# Designing a nanobody against a colicin immunity protein

The target is a colicin immunity protein from the Brucella/Ochrobactrum group.

Target sequence: MRLTRTAAISVCRLATDRGLQVLRVEGGICHSPGFEARVDSIWDSKYGEIDDCSIVDNNQSAESFIKGEELYIDSYILTVSNAPL

Starting nanobody, numbered sequentially rather than by an antibody scheme: QVQLQESGGGLVQPGGSLRLSCAASGDVLDLQLMGWYRQSPGKQRELVATILLRPGTDHVYSVKGRFTISRENAKNAWYLQMNSLKPEDTGVYYCHAKDYWGQASWGQGTQVTVSS

Predicted starting complex, target first:
């Protein structure tokens, strides 16, 4: 599911509230038609599945990455863990 | 902060090769992405090649088969090997890095000129 920049930031925060780890962020450009994935706009968690204490730092890093992207990167796909740790 | 310095640019004839180098210093431990961009006259800056550091195996991308990005382990340096150069490859080449927190760093650029 492709998210706006603001929605993607909200998902990072919601994932923290739910004890879920953001695993990957993929930024891109929404065209009409289509989606251009940008290989220079990818964030991967540097951990495997982690405990609750590390989840906050991980998801804040993902949020910070999205906030740092240039505004022309306007669509995001987030991969989040399946279950609380 | 990360500081980046390019080297290796210059004048080369069509069909020639150049190897660009980027040296990184400062807070280099959290780098997640390193790459090369170029800007030709009258055009927008464009991605040329990138390495995304991943747990396990790095992900390498290059926009042209004639260009190869590599990094040197433990030296915080990466390179762009450019082969079979064409006049359309002329431009300013910038090294680029992005850290885990989304902070981007750019070099000052090195001129590459491909001309007879």
């Amino acid at each position: 599911m492709r998210l706006t920049r603001t929605a993607a930031i909200s998902v990072c925060r919601l994932a923290t509230d739910r004890g879920l780890q953001v695993l990957r962020v993929e930024g891109g450009i929404c065209h009409s038609p289509g989606f251009e994935a940008r290989v220079d706009s990818i964030w991967d968690s540097k951990y495997g599945e982690i405990d609750d204490c590390s989840i906050v730092d991980n998801n804040q890093s993902a949020e910070s990455f999205i906030k740092g992207e240039e505004l022309y990167i306007d669509s995001y796909i987030l991969t989040v863990s399946n279950a609380p740790l | 902060q990360v500081q980046l310095q390019e080297s290796g640019g210059g004048l080369v004839q069509p069909g020639g090769s150049l190897r660009l180098s980027c040296a990184a210093s400062g807070d280099v431990l959290d780098l997640q992405l390193m790459g090369w961009y170029r800007q030709s006259p009258g055009k927008q800056r464009e991605l040329v090649a990138t390495i995304l550091l991943r747990p396990g195996t790095d992900h390498v991308y290059s926009v042209k088969g004639r260009f190869t990005i590599s990094r040197e382990n433990a030296k915080n340096a990466w390179y762009l090997q450019m082969n079979s150069l064409k006049p359309e490859d002329t431009g300013v080449y910038y090294c680029h890095a992005k850290d885990y927190w989304g902070q981007a760093s750019w070099g000052q650029g090195t001129q590459v000129t491909v001309s007879s």

All structures and binding outcomes here are computational predictions, with no measurement behind them.

## 1. Q to K at position 32

Substituting Q to K at position 32, in the binder's CDR1, is disfavored by the calculation. Both side chains rest against target W43, but lysine loses glutamine's hydrogen bond to the backbone of target D44. Binder Y100 also trades a hydrogen bond to the target's K46 backbone for one to S61. Which change matters is unclear. The starting design remains the running best.

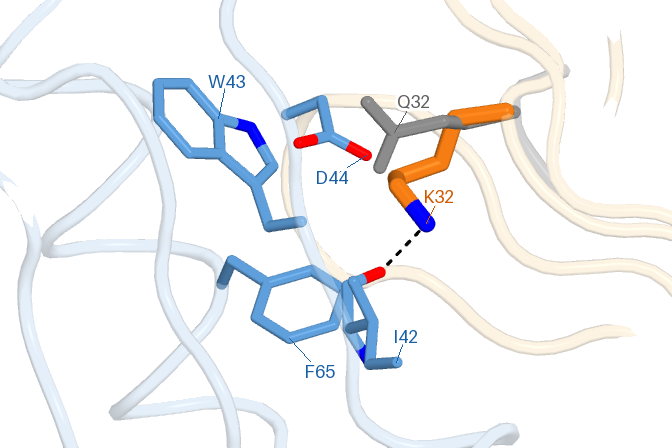
Q to K at position 32 with target I42, W43, D44 and F65, showing the old side chain in gray, the new in orange and target residues in blue. Each close-up shows one of several predicted models, with close polar atoms joined by dashes; the text follows the consensus of the predictions, so the two can differ.

## 2. Y to V at position 100

The candidate with Y to V at position 100, in CDR3, ranks lower. Tyrosine lies against target W43, S45, K46 and S61, and hydrogen-bonds to N58 and the K46 backbone. Valine still touches K46 and bonds through its own backbone to W43 and S61, but is probably too short to replace the ring and hydroxyl.

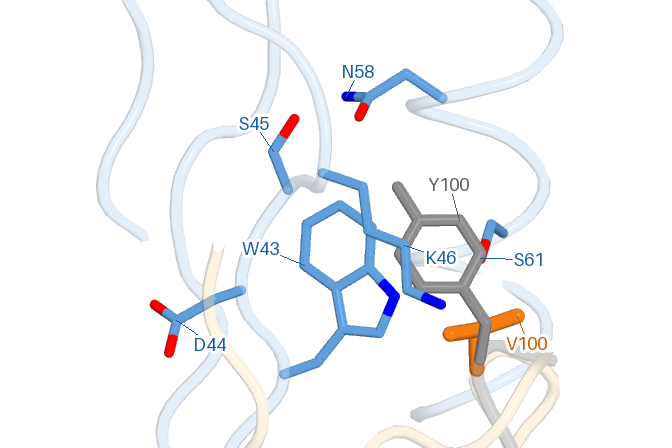
Y to V at position 100, with target W43, S45, K46, N58 and S61.

## 3. D to G at position 30

D to G at position 30, in CDR1, leaves the ranking about level and is not kept. The salt bridge to target K46 disappears, as does binder Q32's hydrogen bond to the target's D44 backbone. Neither seems essential, perhaps because water competes well for such polar groups.

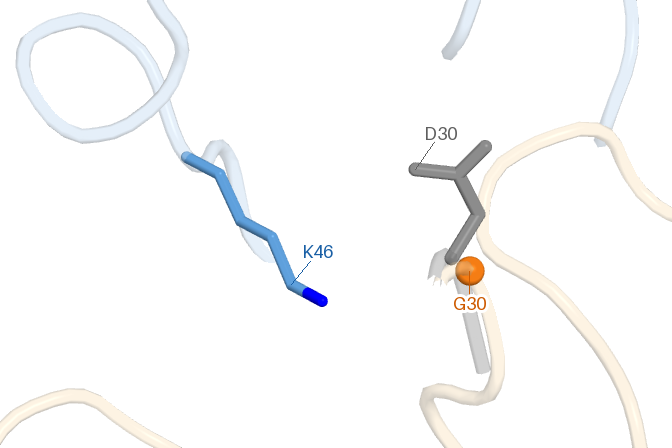
D to G at position 30, with target K46.

## 4. K to L at position 98

With K to L at position 98, in CDR3, the nanobody is predicted to bind far worse. Lysine forms a salt bridge with target E69, hydrogen-bonds to the D40 backbone and leans on F65. Leucine can offer neither polar interaction, which plausibly explains the loss, though this candidate cannot be placed reliably on the target.

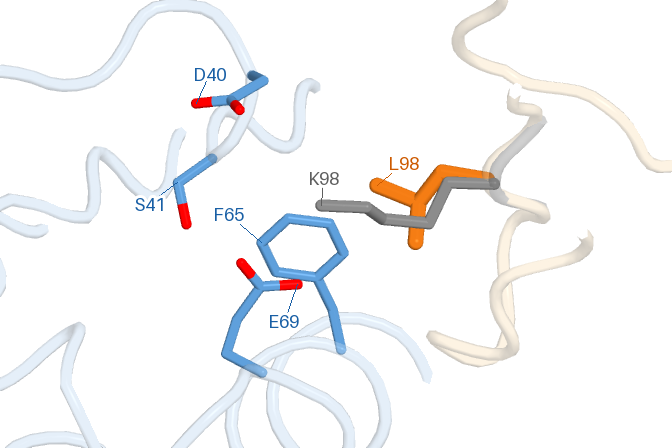
K to L at position 98, laid onto the earlier design's pose, with target D40, F65 and E69.

## 5. Y to Q at position 100

The calculation disfavors Y to Q at position 100. Of tyrosine's contacts, only the hydrogen bond from the binder's backbone to target W43 survives. Polar glutamine, like nonpolar valine, falls short, suggesting that the site rewards the breadth and reach of tyrosine.

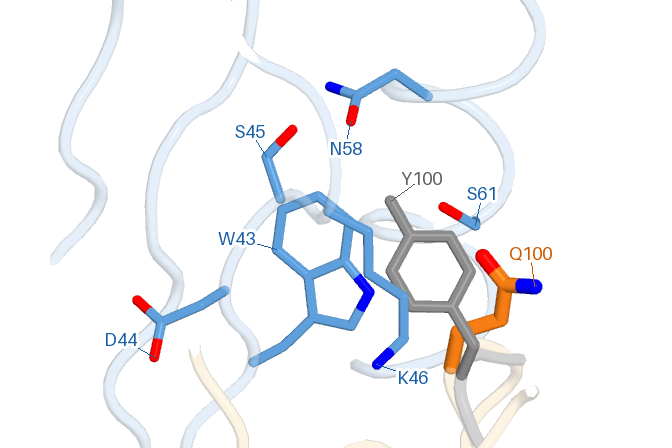
Y to Q at position 100, with target W43, S45, K46, N58 and S61.

## 6. L to I at position 33

L to I at position 33, in CDR1, ranks higher and becomes the running best. Isoleucine keeps leucine's contact with target D40 and adds F65, an aromatic surface suited to a hydrocarbon side chain. Elsewhere, binder T50 meets target V39 and binder R54 settles against target D44, while binder D30 loses its salt bridge and binder Q32 leaves target W43. The gain may reflect this overall change in fit.

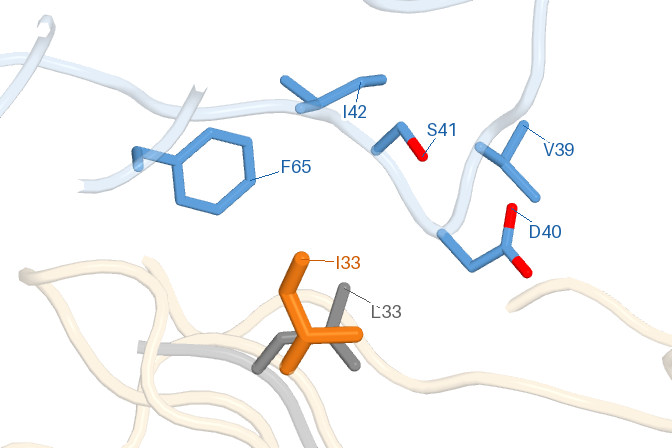
L to I at position 33, with target V39, D40, I42 and F65.

## 7. W to S at position 101

W to S at position 101, in CDR3, is strongly disfavored against the new running best. Tryptophan both covers target S61 and hydrogen-bonds to it. Serine holds on only through its backbone, to target S64 and F65. The likely cost is the loss of a large ring against the target's helix.

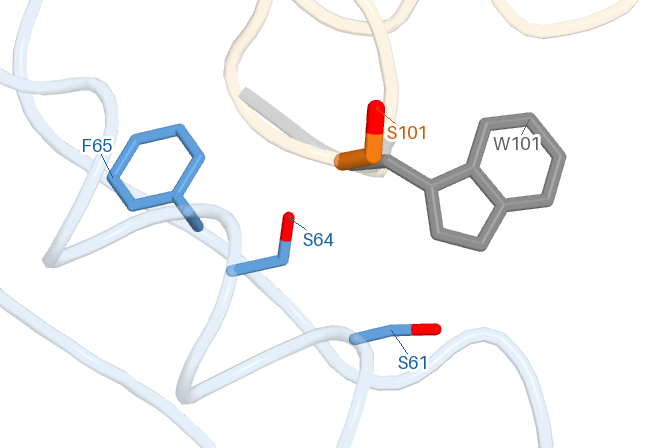
W to S at position 101, with target S61, S64 and F65.

## 8. Y to I at position 100

A candidate carrying Y to I at position 100 ranks far lower. Isoleucine retains the backbone hydrogen bond to target W43 and touches K46. It no longer lies against W43 or S61, and the bonds to N58 and the K46 backbone vanish. Hydrophobic bulk alone apparently cannot stand in for tyrosine.

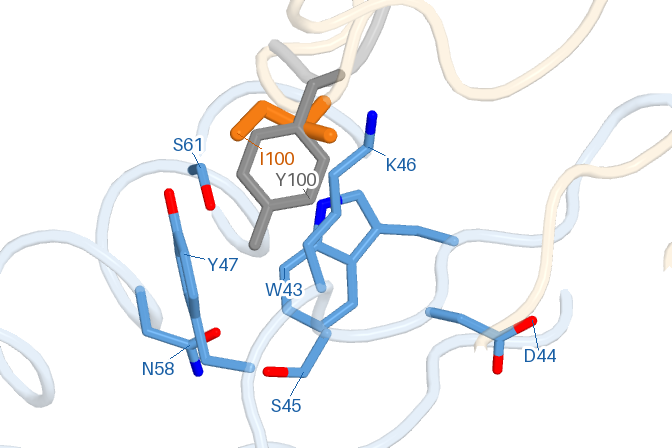
Y to I at position 100, with target W43, K46, N58 and S61.

## 9. L to R at position 52

L to R at position 52, in CDR2, is favored by the calculation and joins I33 in the running best. Arginine preserves leucine's contact with target I42 and adds a salt bridge to D44. Its hydrocarbon stem and charged tip suit a nonpolar patch beside an acid, and the benefit seems to outweigh any repulsion from nearby target R24.

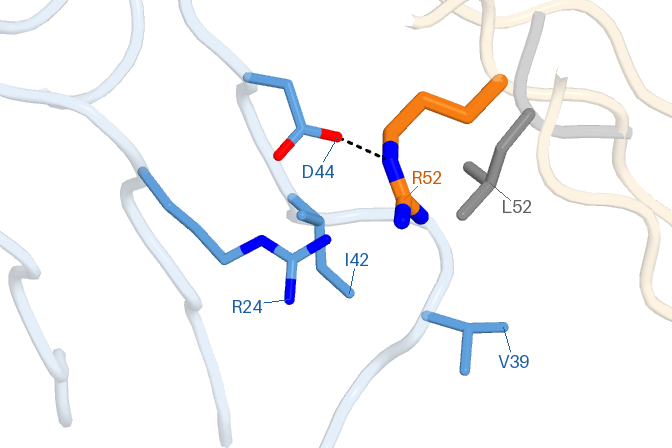
L to R at position 52, with target R24, V39, I42 and D44.

## 10. G to L at position 102

Predicted binding is much worse after G to L at position 102, in CDR3. Glycine only grazes target S64, F65 and G68, and the leucine candidate has no dependable modelled arrangement. There may be no room for a side chain beside this helix, or the loop may need a backbone shape that glycine adopts more easily.

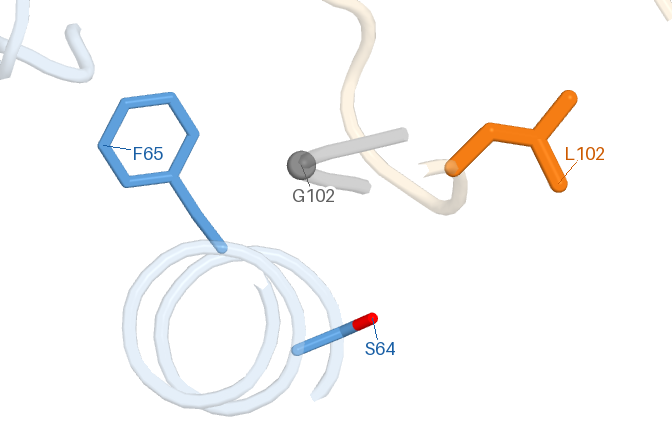
G to L at position 102, laid onto the earlier design's pose, with target S64 and F65.

## 11. I to M at position 33

I to M at position 33 ranks about the same, so the running best keeps isoleucine. Methionine contacts target D40 in place of F65, and binder W101 loses its hydrogen bond to target S61. Reaching F65 from this position therefore appears optional.

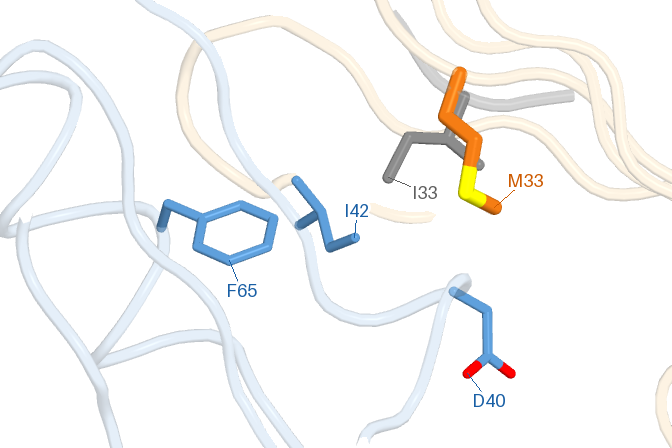
I to M at position 33, with target D40, I42 and F65.

## 12. T to R at position 50

The calculation strongly disfavors T to R at position 50, in CDR2. Threonine sits at the fringe of target V39 and D40, while arginine only brushes V39 and forms no salt bridge. The binder's framework residues Y37 and L47 both stop pressing against target D40, suggesting that the longer side chain disturbs its neighbors' fit.

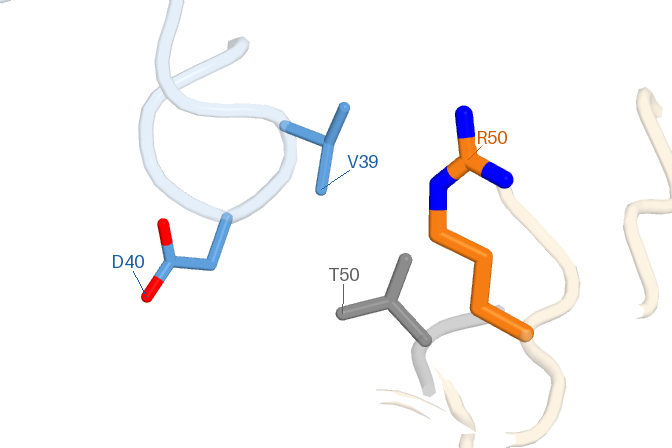
T to R at position 50, with target V39 and D40.

## 13. Q to R at position 32

Q to R at position 32 makes little difference to the ranking and is not carried forward. Arginine gives up glutamine's contacts with target W43 and the D44 backbone, and brings a positive charge near target K46. These contacts do not explain why arginine is tolerated when lysine, in an earlier background, is disfavored.

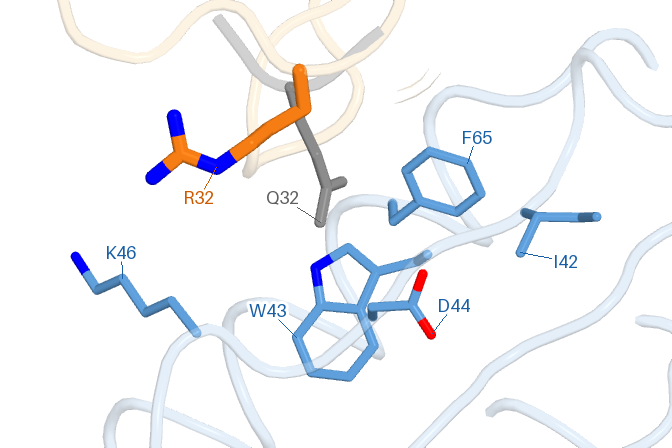
Q to R at position 32, with target W43, D44 and K46.

## 14. T to G at position 57

The calculation is essentially indifferent to T to G at position 57, in CDR2, and the running best stands. Neither residue makes lasting contact with the target. Binder W101 loses its hydrogen bond to target S61, again at no evident cost.

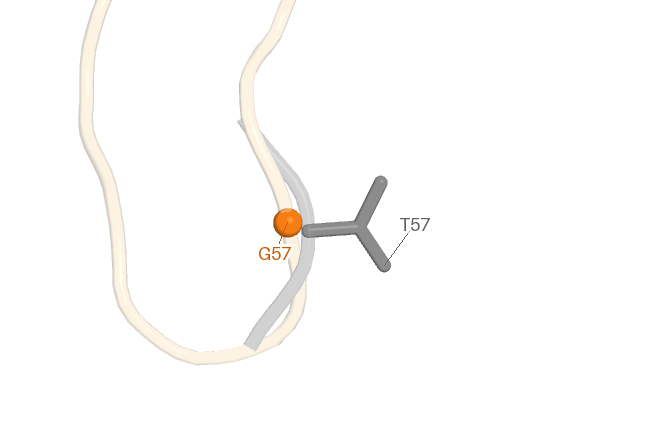
T to G at position 57, with no target residue close enough to draw.

## 15. Substitutions at positions 33, 55, 57 and 103

This candidate combines I to M at position 33, P to V at position 55, T to G at position 57 and Q to V at position 103. It is predicted to bind better, and all four enter the running best.

Binder M33 again touches target D40 in place of F65. In CDR2, proline at position 55 rests on target K46, whereas valine lies against Y47 and G48. Binder positions 57 and 103 have no stable target contact before or after. Binder W101 gains target Q60, while binder Y100 loses its packing with target W43 and S45 and its bond to the K46 backbone.

Removing proline and adding glycine might let CDR2 settle differently. However, M33 and G57 are each neutral alone, and V55 and V103 are never tested separately, so no single substitution earns the credit.

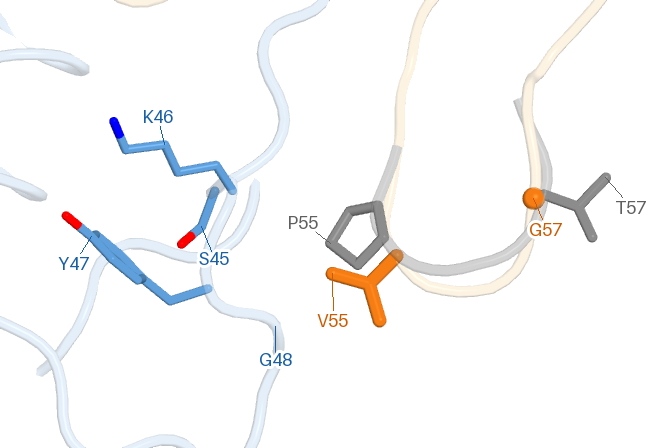
P to V at position 55 and T to G at position 57, with target S45, K46, Y47 and G48.

## 16. Substitutions at positions 32, 53, 100 and 101

Here Q to Y at position 32, L to I at position 53, Y to F at position 100 and W to Y at position 101 come together. The candidate ranks lower, and none is kept.

Binder Y32 hydrogen-bonds to the backbones of target I42 and D44 and lies against W43 and F65, while binder position 53 stays out of regular contact. Binder F100 keeps its predecessor's contacts and adds packing with target W43 and S61. Binder Y101 keeps its backbone bonds and touches target S61, but no longer covers Q60 and S64 as tryptophan does. That smaller ring could be responsible, although the four effects cannot be separated.

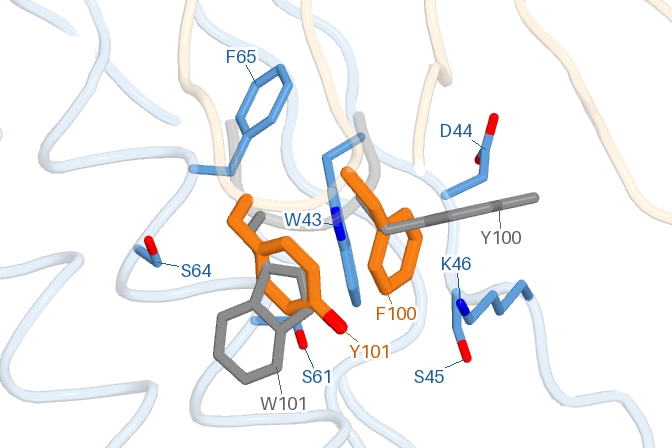
Y to F at position 100 and W to Y at position 101, with target W43, K46, S61, S64 and F65.

## The resulting design and what the target wants

The overall best is candidate 15, which is predicted to bind far better than the start. It differs from the starting nanobody by M33, R52, V55, G57 and V103.

Final sequence: QVQLQESGGGLVQPGGSLRLSCAASGDVLDLQMMGWYRQSPGKQRELVATIRLRVGGDHVYSVKGRFTISRENAKNAWYLQMNSLKPEDTGVYYCHAKDYWGVASWGQGTQVTVSS

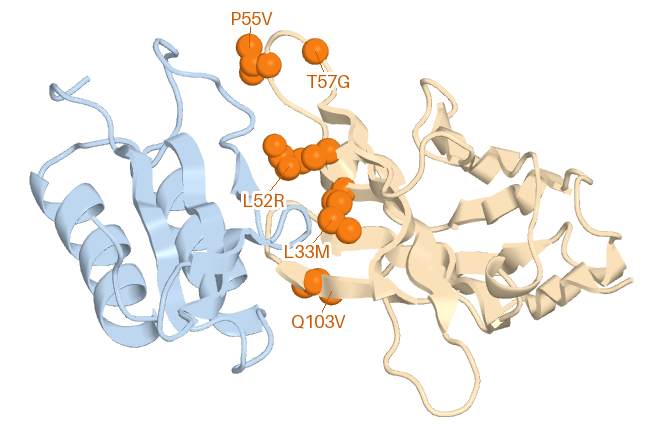
The whole final complex, with the target in pale blue, the binder in pale orange and side chains that differ from the start as orange spheres.

The predictions favor keeping the core of the binder's CDR3. Position 98 suits lysine, whose long chain and positive tip reach target D40, F65 and E69. Position 100 prefers tyrosine to valine, glutamine or isoleucine beside target W43 and K46. Position 101 suits a broad tryptophan ring along target Q60, S61 and S64, and position 102 is best left as glycine.

Around this core, the predictions favor isoleucine or methionine at binder position 33, and arginine at position 52 to span target I42 and D44. Binder V55 meets target Y47 and G48, but is supported only as part of a combination. The binder's framework also takes part, with Y37 and L47 against target D40 and Y61 against target V39.

The calculation argues against stripping the rings from binder positions 100 and 101, replacing the charge at 98 with hydrocarbon, or adding bulk at 50 or 102. A nearby target acid is not enough reason to introduce arginine: it is favored here where it reaches that acid and keeps the contact of the residue it replaces.